Student: How does this starting minibinder sit on its target, a pentapeptide repeat-containing protein?

Target: MQDLKRITQPELDLLIEKHEQWLATNEKEGEKLFLQCVDLRNLDFHSADLQYSTIVMSSLSDANLSYCDLSYSDLSYNECISTRFTHARMKDIELHHTNLEWANLVKANLENACLAEANISEADAR

Starting binder: MKEEYEELYEEIKEKYGFSVAVQMLLILLELIEEKFGEPSPGESIYEYFSRDDSDEAWEEAAEKLEELLKQ

Predicted complex (target, then binder):
Amino acid sequence: MQDLKRITQPELDLLIEKHEQWLATNEKEGEKLFLQCVDLRNLDFHSADLQYSTIVMSSLSDANLSYCDLSYSDLSYNECISTRFTHARMKDIELHHTNLEWANLVKANLENACLAEANISEADAR
Amino acid sequence: MKEEYEELYEEIKEKYGFSVAVQMLLILLELIEEKFGEPSPGESIYEYFSRDDSDEAWEEAAEKLEELLKQ
Repeated sequence: MQDLKRITQPELDLLIEKHEQWLATNEKEGEKLFLQCVDLRNLDFHSADLQYSTIVMSSLSDANLSYCDLSYSDLSYNECISTRFTHARMKDIELHHTNLEWANLVKANLENACLAEANISEADAR
Repeated sequence: MKEEYEELYEEIKEKYGFSVAVQMLLILLELIEEKFGEPSPGESIYEYFSRDDSDEAWEEAAEKLEELLKQ
């Protein structure tokens, strides 16, 4: 068994830039953020517009997703232990089978979020 | 995904950790994609795994994973 492939902060920064371009050009330029089976622990997502992204089967533990727009994104089968989602927009997000233990969801917008089979033990969602 | 395969995923995650469990899911995904095609645009991985027409691929993948975990 091997650890998940580590994504570095510079790599993530480039992927986010391409994703925001993909959104801004109506999918004509850039590239949709699509990650699976990767290690994204402790990374900073820079309050980015991440609408319609896919990050699945991955570790986001201790990552900073505060103020990000994750609406309509697929974040299923993730590990998000102690992940910061403060003030994130998470409308219609898919979180099925995602571990959100100790996650900070303060002021996050979870309208229509799918949390089936998600672990929200000790999550803070004030 | 059939209830018994979801239980296997959770059992593997509990016994061997998250990384092993999701690598099992990736194997399952690859086997299912080979038989039934890639997920549709906008289809979540959860929705794709829940299609009724994937039961045969799930069984094959589960058998292969069990064999790998014995070693």

Tutor: Its second helix lies across the target's N-terminus and the region around Met57, while its first and third helices reach the target's Tyr77, His96 and His97. Structures and effects on binding all come from computation, with nothing measured. Each mutant is compared with the working design, the best so far.

Student: What happens with alanine in place of the binder's Val20 and phenylalanine in place of Tyr46?

Tutor: Val20 rests on the target's Met1, and Tyr46 on its His96. Predicted affinity is essentially unchanged, so the starting design stays. Ala20 still reaches Met1, and Phe46 settles against the target's Val56 and Tyr77. Keeping an aromatic ring may suffice here.

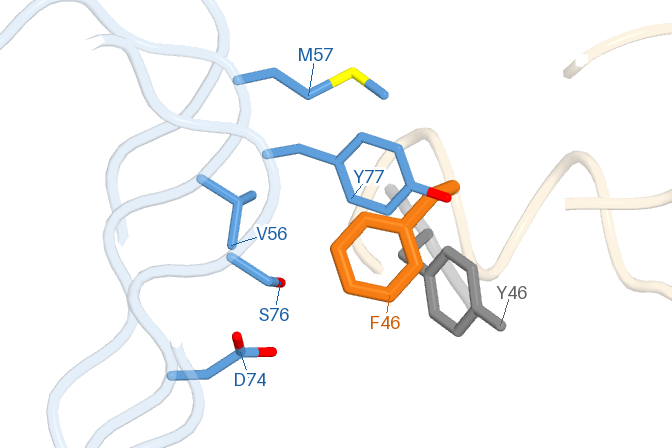
Phenylalanine in place of Tyr46 near the target's Val56 and Tyr77, with the old side chain gray, the new one orange and target residues blue. Only one of the repeated predictions is pictured each time, with dashes for its possible hydrogen bonds; the text goes by what most predictions agree on, which may be fewer bonds.

Student: And histidine in place of Leu26, with asparagine in place of Tyr46?

Tutor: Leu26 lies against the target's Cys37, and Tyr46 against its His96. The modelled interface deteriorates. Both contacts survive, and Asn46 even hydrogen-bonds to His96, though the binder's Ser44 leaves the target's Asp74. That bond may not repay the loss of nonpolar surface.

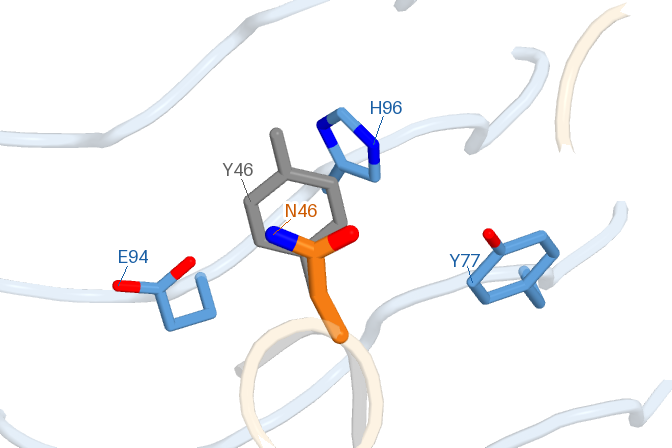
Asparagine in place of Tyr46, with the target's Tyr77, Glu94 and His96.

Student: How about threonine in place of Phe18 and isoleucine in place of Leu26?

Tutor: Phe18 spreads across the target's Leu4, Met57, Ser58, Ser59, Asn78 and Glu79, while Leu26 meets its Cys37. This is a large predicted loss, with no reliable binding arrangement. Threonine probably cannot cover what the ring did, although isoleucine may share the blame.

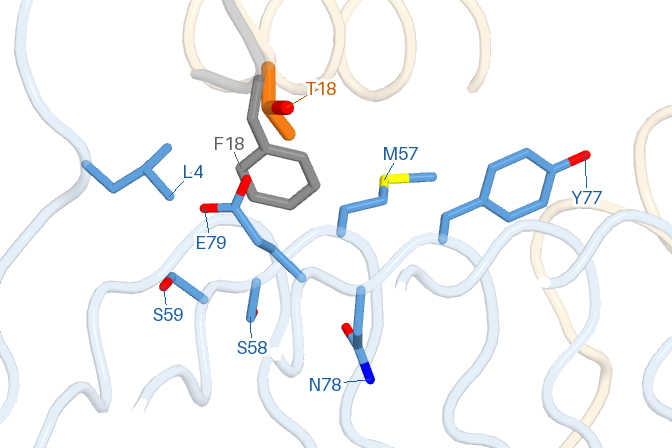
Threonine in place of Phe18, with the target's Leu4, Met57, Ser58 and Asn78.

Student: Suppose we have glutamine in place of Tyr9, tyrosine in place of Glu10 and proline in place of Ser19?

Tutor: Tyr9 leans on the target's Tyr77, and Glu10 hydrogen-bonds to its His97. Ser19 touches the target's Leu4 and bonds to its Gln2 backbone. The calculation strongly disfavors this mutant and leaves its placement uncertain. Proline lacks serine's hydroxyl and can strain a helix, but any of the three could be responsible.

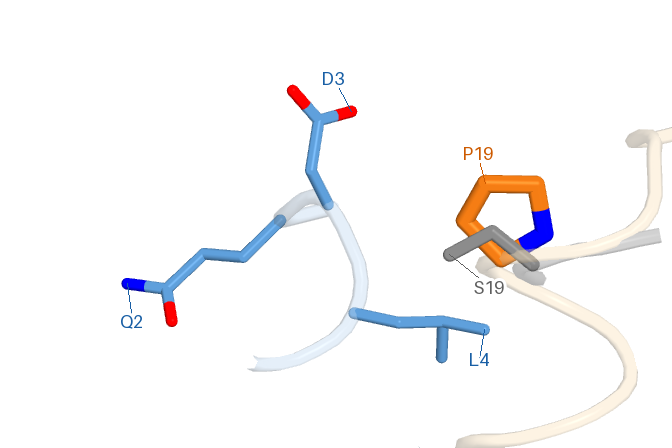
Proline in place of Ser19, beside the target's Gln2, Asp3 and Leu4.

Student: What about phenylalanine in place of Leu25 and glutamine in place of Leu29?

Tutor: Leu25 sits against the target's Met57 and Tyr77, while Leu29 only grazes its Gln36 and Met57. Predicted affinity rises, and this becomes the working design. Neither new residue holds a steady contact, so their own contacts don't explain it. The binder shifts, and its Met1 and Glu6 gain hydrogen bonds to the target's Tyr77, while Glu10 loses its bond to His97.

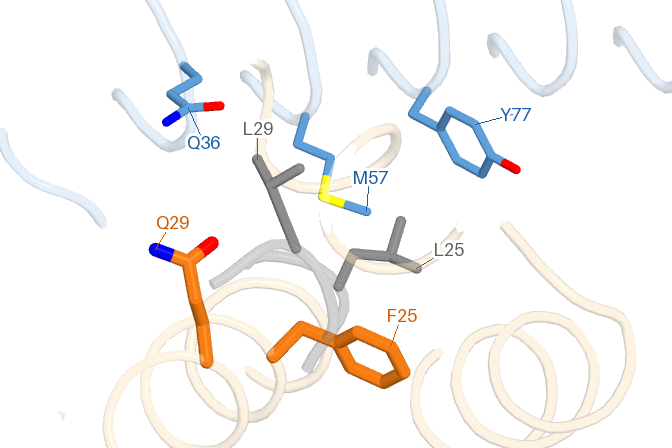
Phenylalanine in place of Leu25 and glutamine in place of Leu29, near the target's Gln36, Met57 and Tyr77.

Student: Then leucine in place of Phe25, and aspartate in place of Glu56?

Tutor: Neither old residue keeps in touch with the target. The modelled interface improves, and both substitutions carry forward. The binder shifts again: Leu25 returns to the target's Met57 and Tyr77, Tyr9 and Glu10 engage its His97, and the binder's Met1 lets go. Asp56 makes no lasting contact. Leucine may fit better, hinting that Gln29 drove the earlier gain, but neither is tested alone.

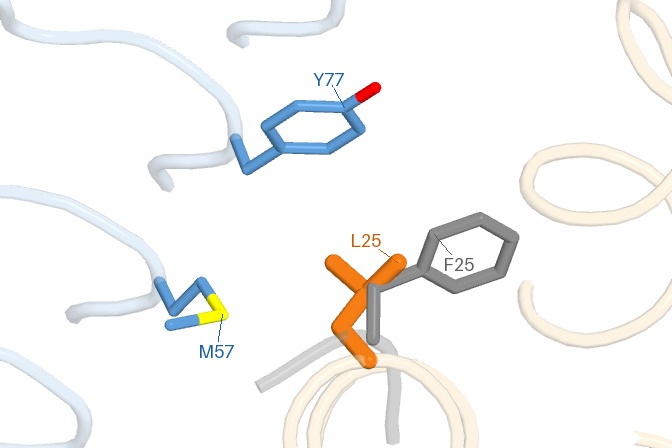
Leucine in place of Phe25, with the target's Met57 and Tyr77.

Student: How does it fare with threonine in place of Lys13, tyrosine in place of Val22 and leucine in place of Tyr46?

Tutor: Lys13 brushes the target's His97, Val22 rests on its Met57, and Tyr46 now spans its Tyr77, His96 and His97. Predicted affinity falls sharply, and no dependable pose emerges. Tyrosine may crowd Met57, and leucine lacks a flat face for those target rings.

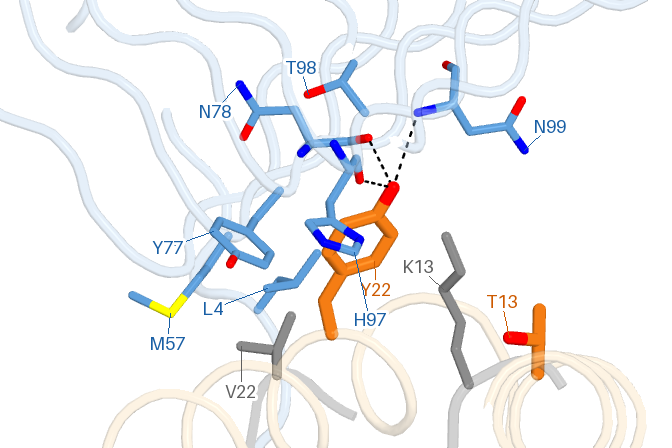
Tyrosine in place of Val22 and threonine in place of Lys13, near the target's Met57, Tyr77 and His97.

Student: And histidine in place of Glu10, with arginine in place of Ile45?

Tutor: Glu10 touches and hydrogen-bonds to the target's His97. Ile45 nestles against its Val56 and Tyr77, with a backbone bond to Asp74. The result is a predicted loss. The hydrogen bonds persist, but Arg45 trades Tyr77 for Met57, and Tyr9 leaves His97. A charged side chain may suit this largely nonpolar patch poorly.

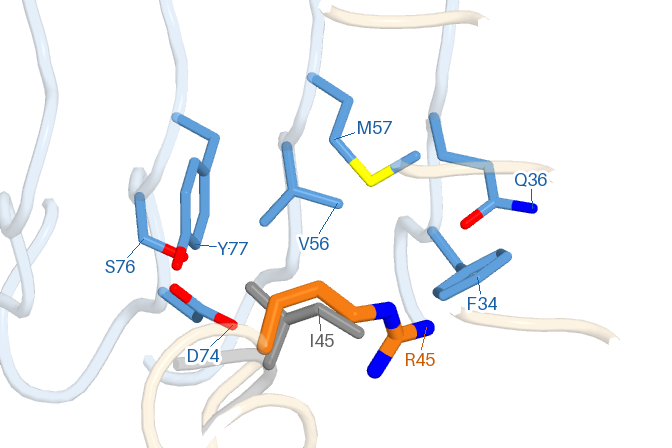
Arginine in place of Ile45, with the target's Val56, Met57, Asp74 and Tyr77.

Student: What of phenylalanine in place of Val22 and tyrosine in place of Ser44?

Tutor: Val22 contacts the target's Met57, and Ser44, in a binder loop, its Glu94. The modelled interface deteriorates badly, leaving the binder's position unresolved. Both aromatic substitutions at position 22 accompany large losses, suggesting limited room, though Tyr44 adds bulk too.

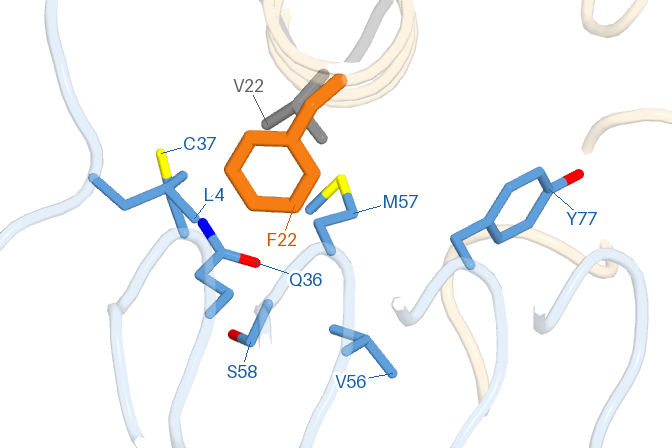
Phenylalanine in place of Val22, with the target's Cys37, Val56 and Met57.

Student: What follows from leucine in place of Glu10 and serine in place of Tyr46?

Tutor: Both old residues meet the target's His97, and Tyr46 also covers its Tyr77 and His96. The pair is heavily disfavored by the calculation, with no trustworthy pose. Leucine's side chain cannot hydrogen-bond and serine covers little, so the hold on His97 probably weakens from two sides.

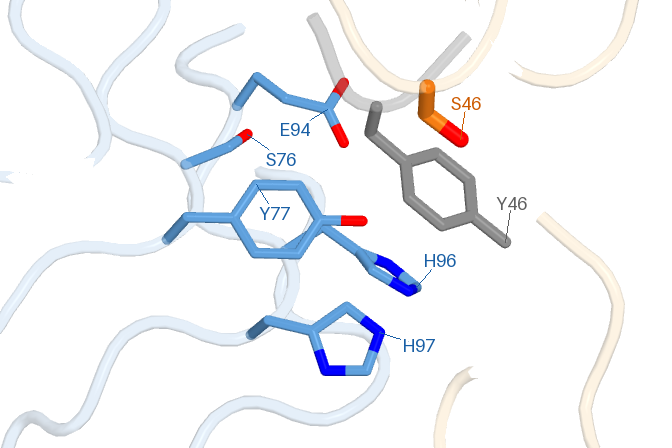
Serine in place of Tyr46, with the target's Tyr77, His96 and His97.

Student: How about leucine in place of Phe18 and glutamine in place of Leu26?

Tutor: Phe18 covers the target's Leu4, Met57, Ser58, Asn78 and Glu79. Leu26 now just skims its Gln36, Cys37 and Met57. Predicted affinity falls steeply, and the binder finds no clear seat. Since Leu26 touches so little, losing the ring seems the likelier cause.

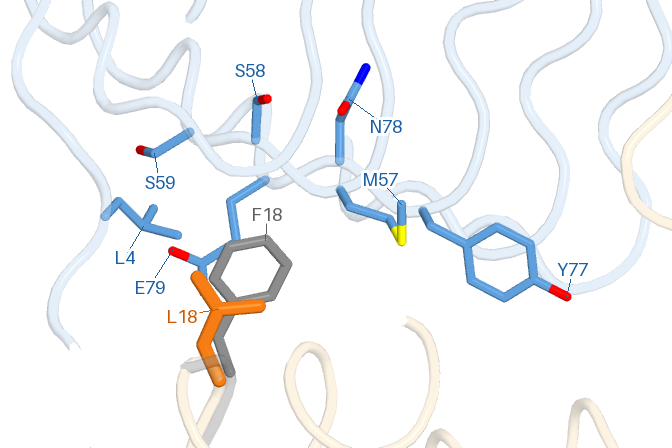
Leucine in place of Phe18, with the target's Met57, Ser58, Asn78 and Glu79.

Student: And aspartate in place of Glu10, with glutamine in place of Tyr46?

Tutor: Glu10 bonds to the target's His97, while Tyr46 lies along its Tyr77, His96 and His97. A large predicted loss follows, without a convincing pose. Aspartate keeps the charge but shortens the reach, and glutamine removes the ring. Either could matter.

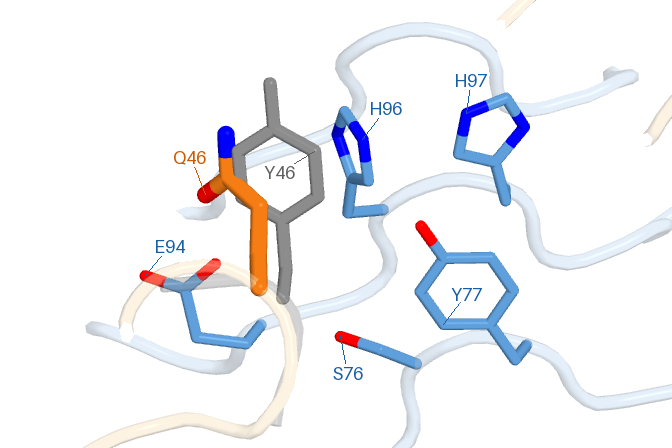
Glutamine in place of Tyr46, with the target's Tyr77, His96 and His97.

Student: What happens with arginine in place of Tyr9 and asparagine in place of Glu10?

Tutor: Tyr9 bridges the target's Tyr77 and His97, and Glu10 bonds to the latter. The calculation strongly disfavors the pair and cannot place the binder reliably. Asparagine can hydrogen-bond but may fall short, while flexible arginine may replace the ring poorly.

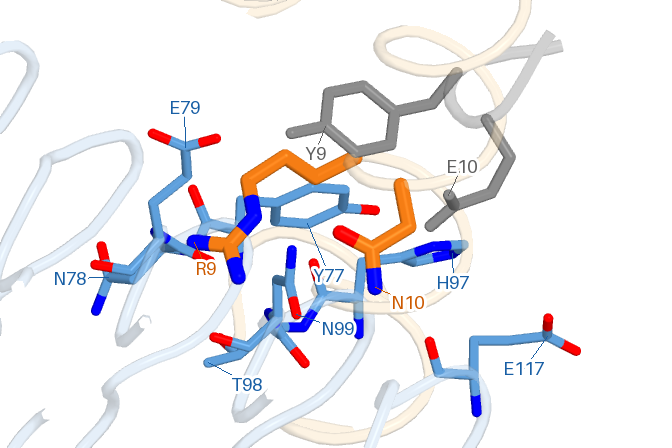
Arginine in place of Tyr9 and asparagine in place of Glu10, near the target's Tyr77, His97 and Glu117.

Student: What about methionine in place of Phe18 and arginine in place of Ser44?

Tutor: Phe18 occupies its broad patch around the target's Ser58 and Asn78, and Ser44 touches its Glu94. The modelled interface deteriorates severely, with no settled pose. Arginine might be expected to pair with Glu94, but nothing shows that. As with threonine and leucine at position 18, losing the broad, rigid ring is a plausible cause.

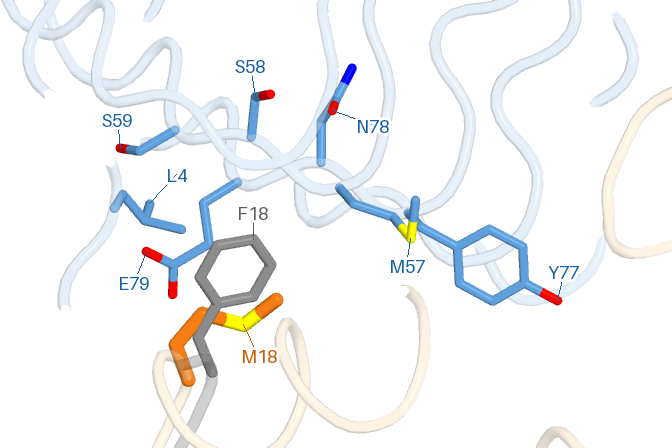
Methionine in place of Phe18, with the target's Met57, Ser58, Asn78 and Glu79.

Student: Suppose we have leucine in place of Ser19, glycine in place of Ser44 and alanine in place of Glu47?

Tutor: Ser19 now hardly reaches the target's Met1 and Gln2, Ser44 touches its Glu94, and Glu47 has no stable contact. This is a predicted gain, and all three enter the working design. Leu19 presses against the target's Leu4, and Leu26 gains its Met57. Gly44 only brushes the target's Asp74 and Glu94, and Ala47 stays clear. The nonpolar pairing of leucines may explain it, though no mutant isolates that.

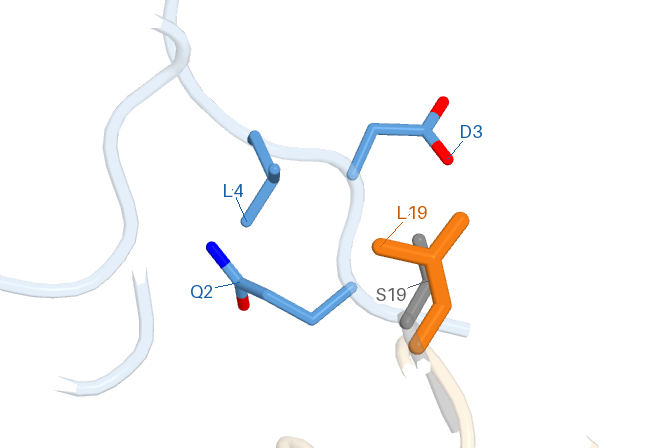
Leucine in place of Ser19, beside the target's Gln2, Asp3 and Leu4.

Student: And alanine in place of Val20, with alanine in place of Leu69?

Tutor: Each old residue lightly touches the target's Met1. Predicted affinity falls a long way, and the pose becomes uncertain. Such faint contacts don't explain that. Ala20 was tolerated earlier in a different setting, so losing Leu69 may disturb the binder's own packing.

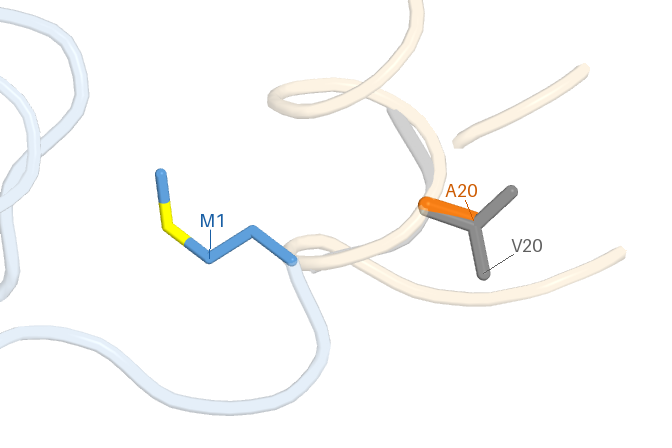
Alanine in place of Val20, near the target's Met1.

Student: Which design comes out best?

Tutor: The one carrying Leu19, Gln29, Gly44, Ala47 and Asp56. Its modelled interface is confidently placed and greatly improved over the start.

Final binder: MKEEYEELYEEIKEKYGFLVAVQMLLILQELIEEKFGEPSPGEGIYAYFSRDDSDDAWEEAAEKLEELLKQ

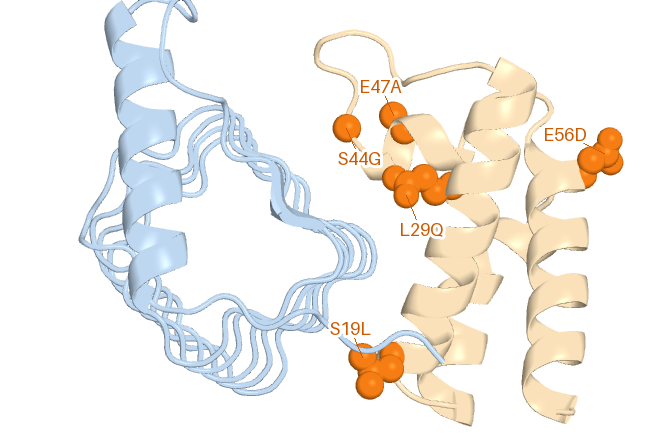
The final complex, with the target pale blue, the binder pale orange and side chains that differ from the start as orange spheres.

Student: So what does this target want from a binder?

Tutor: Substitutions came in groups, so each preference is an inference. The predictions favor aromatic rings at binder positions 9 and 46, against the target's Tyr77 and His97, and Phe18 over its Ser58, Asn78 and Glu79. They favor compact nonpolar Val22, Leu25, Leu26 and Ile45 around the target's Met57, and Leu19 against its Leu4. Among polar contacts, the best design has Glu10 hydrogen-bonding to the target's His97, Gln23 to its Gln2 backbone and Gln29 to its Gln36. The predictions argue against removing those rings, replacing Glu10, adding bulk at 22 or 44, putting a charge at 45, or trimming Val20 and Leu69 together.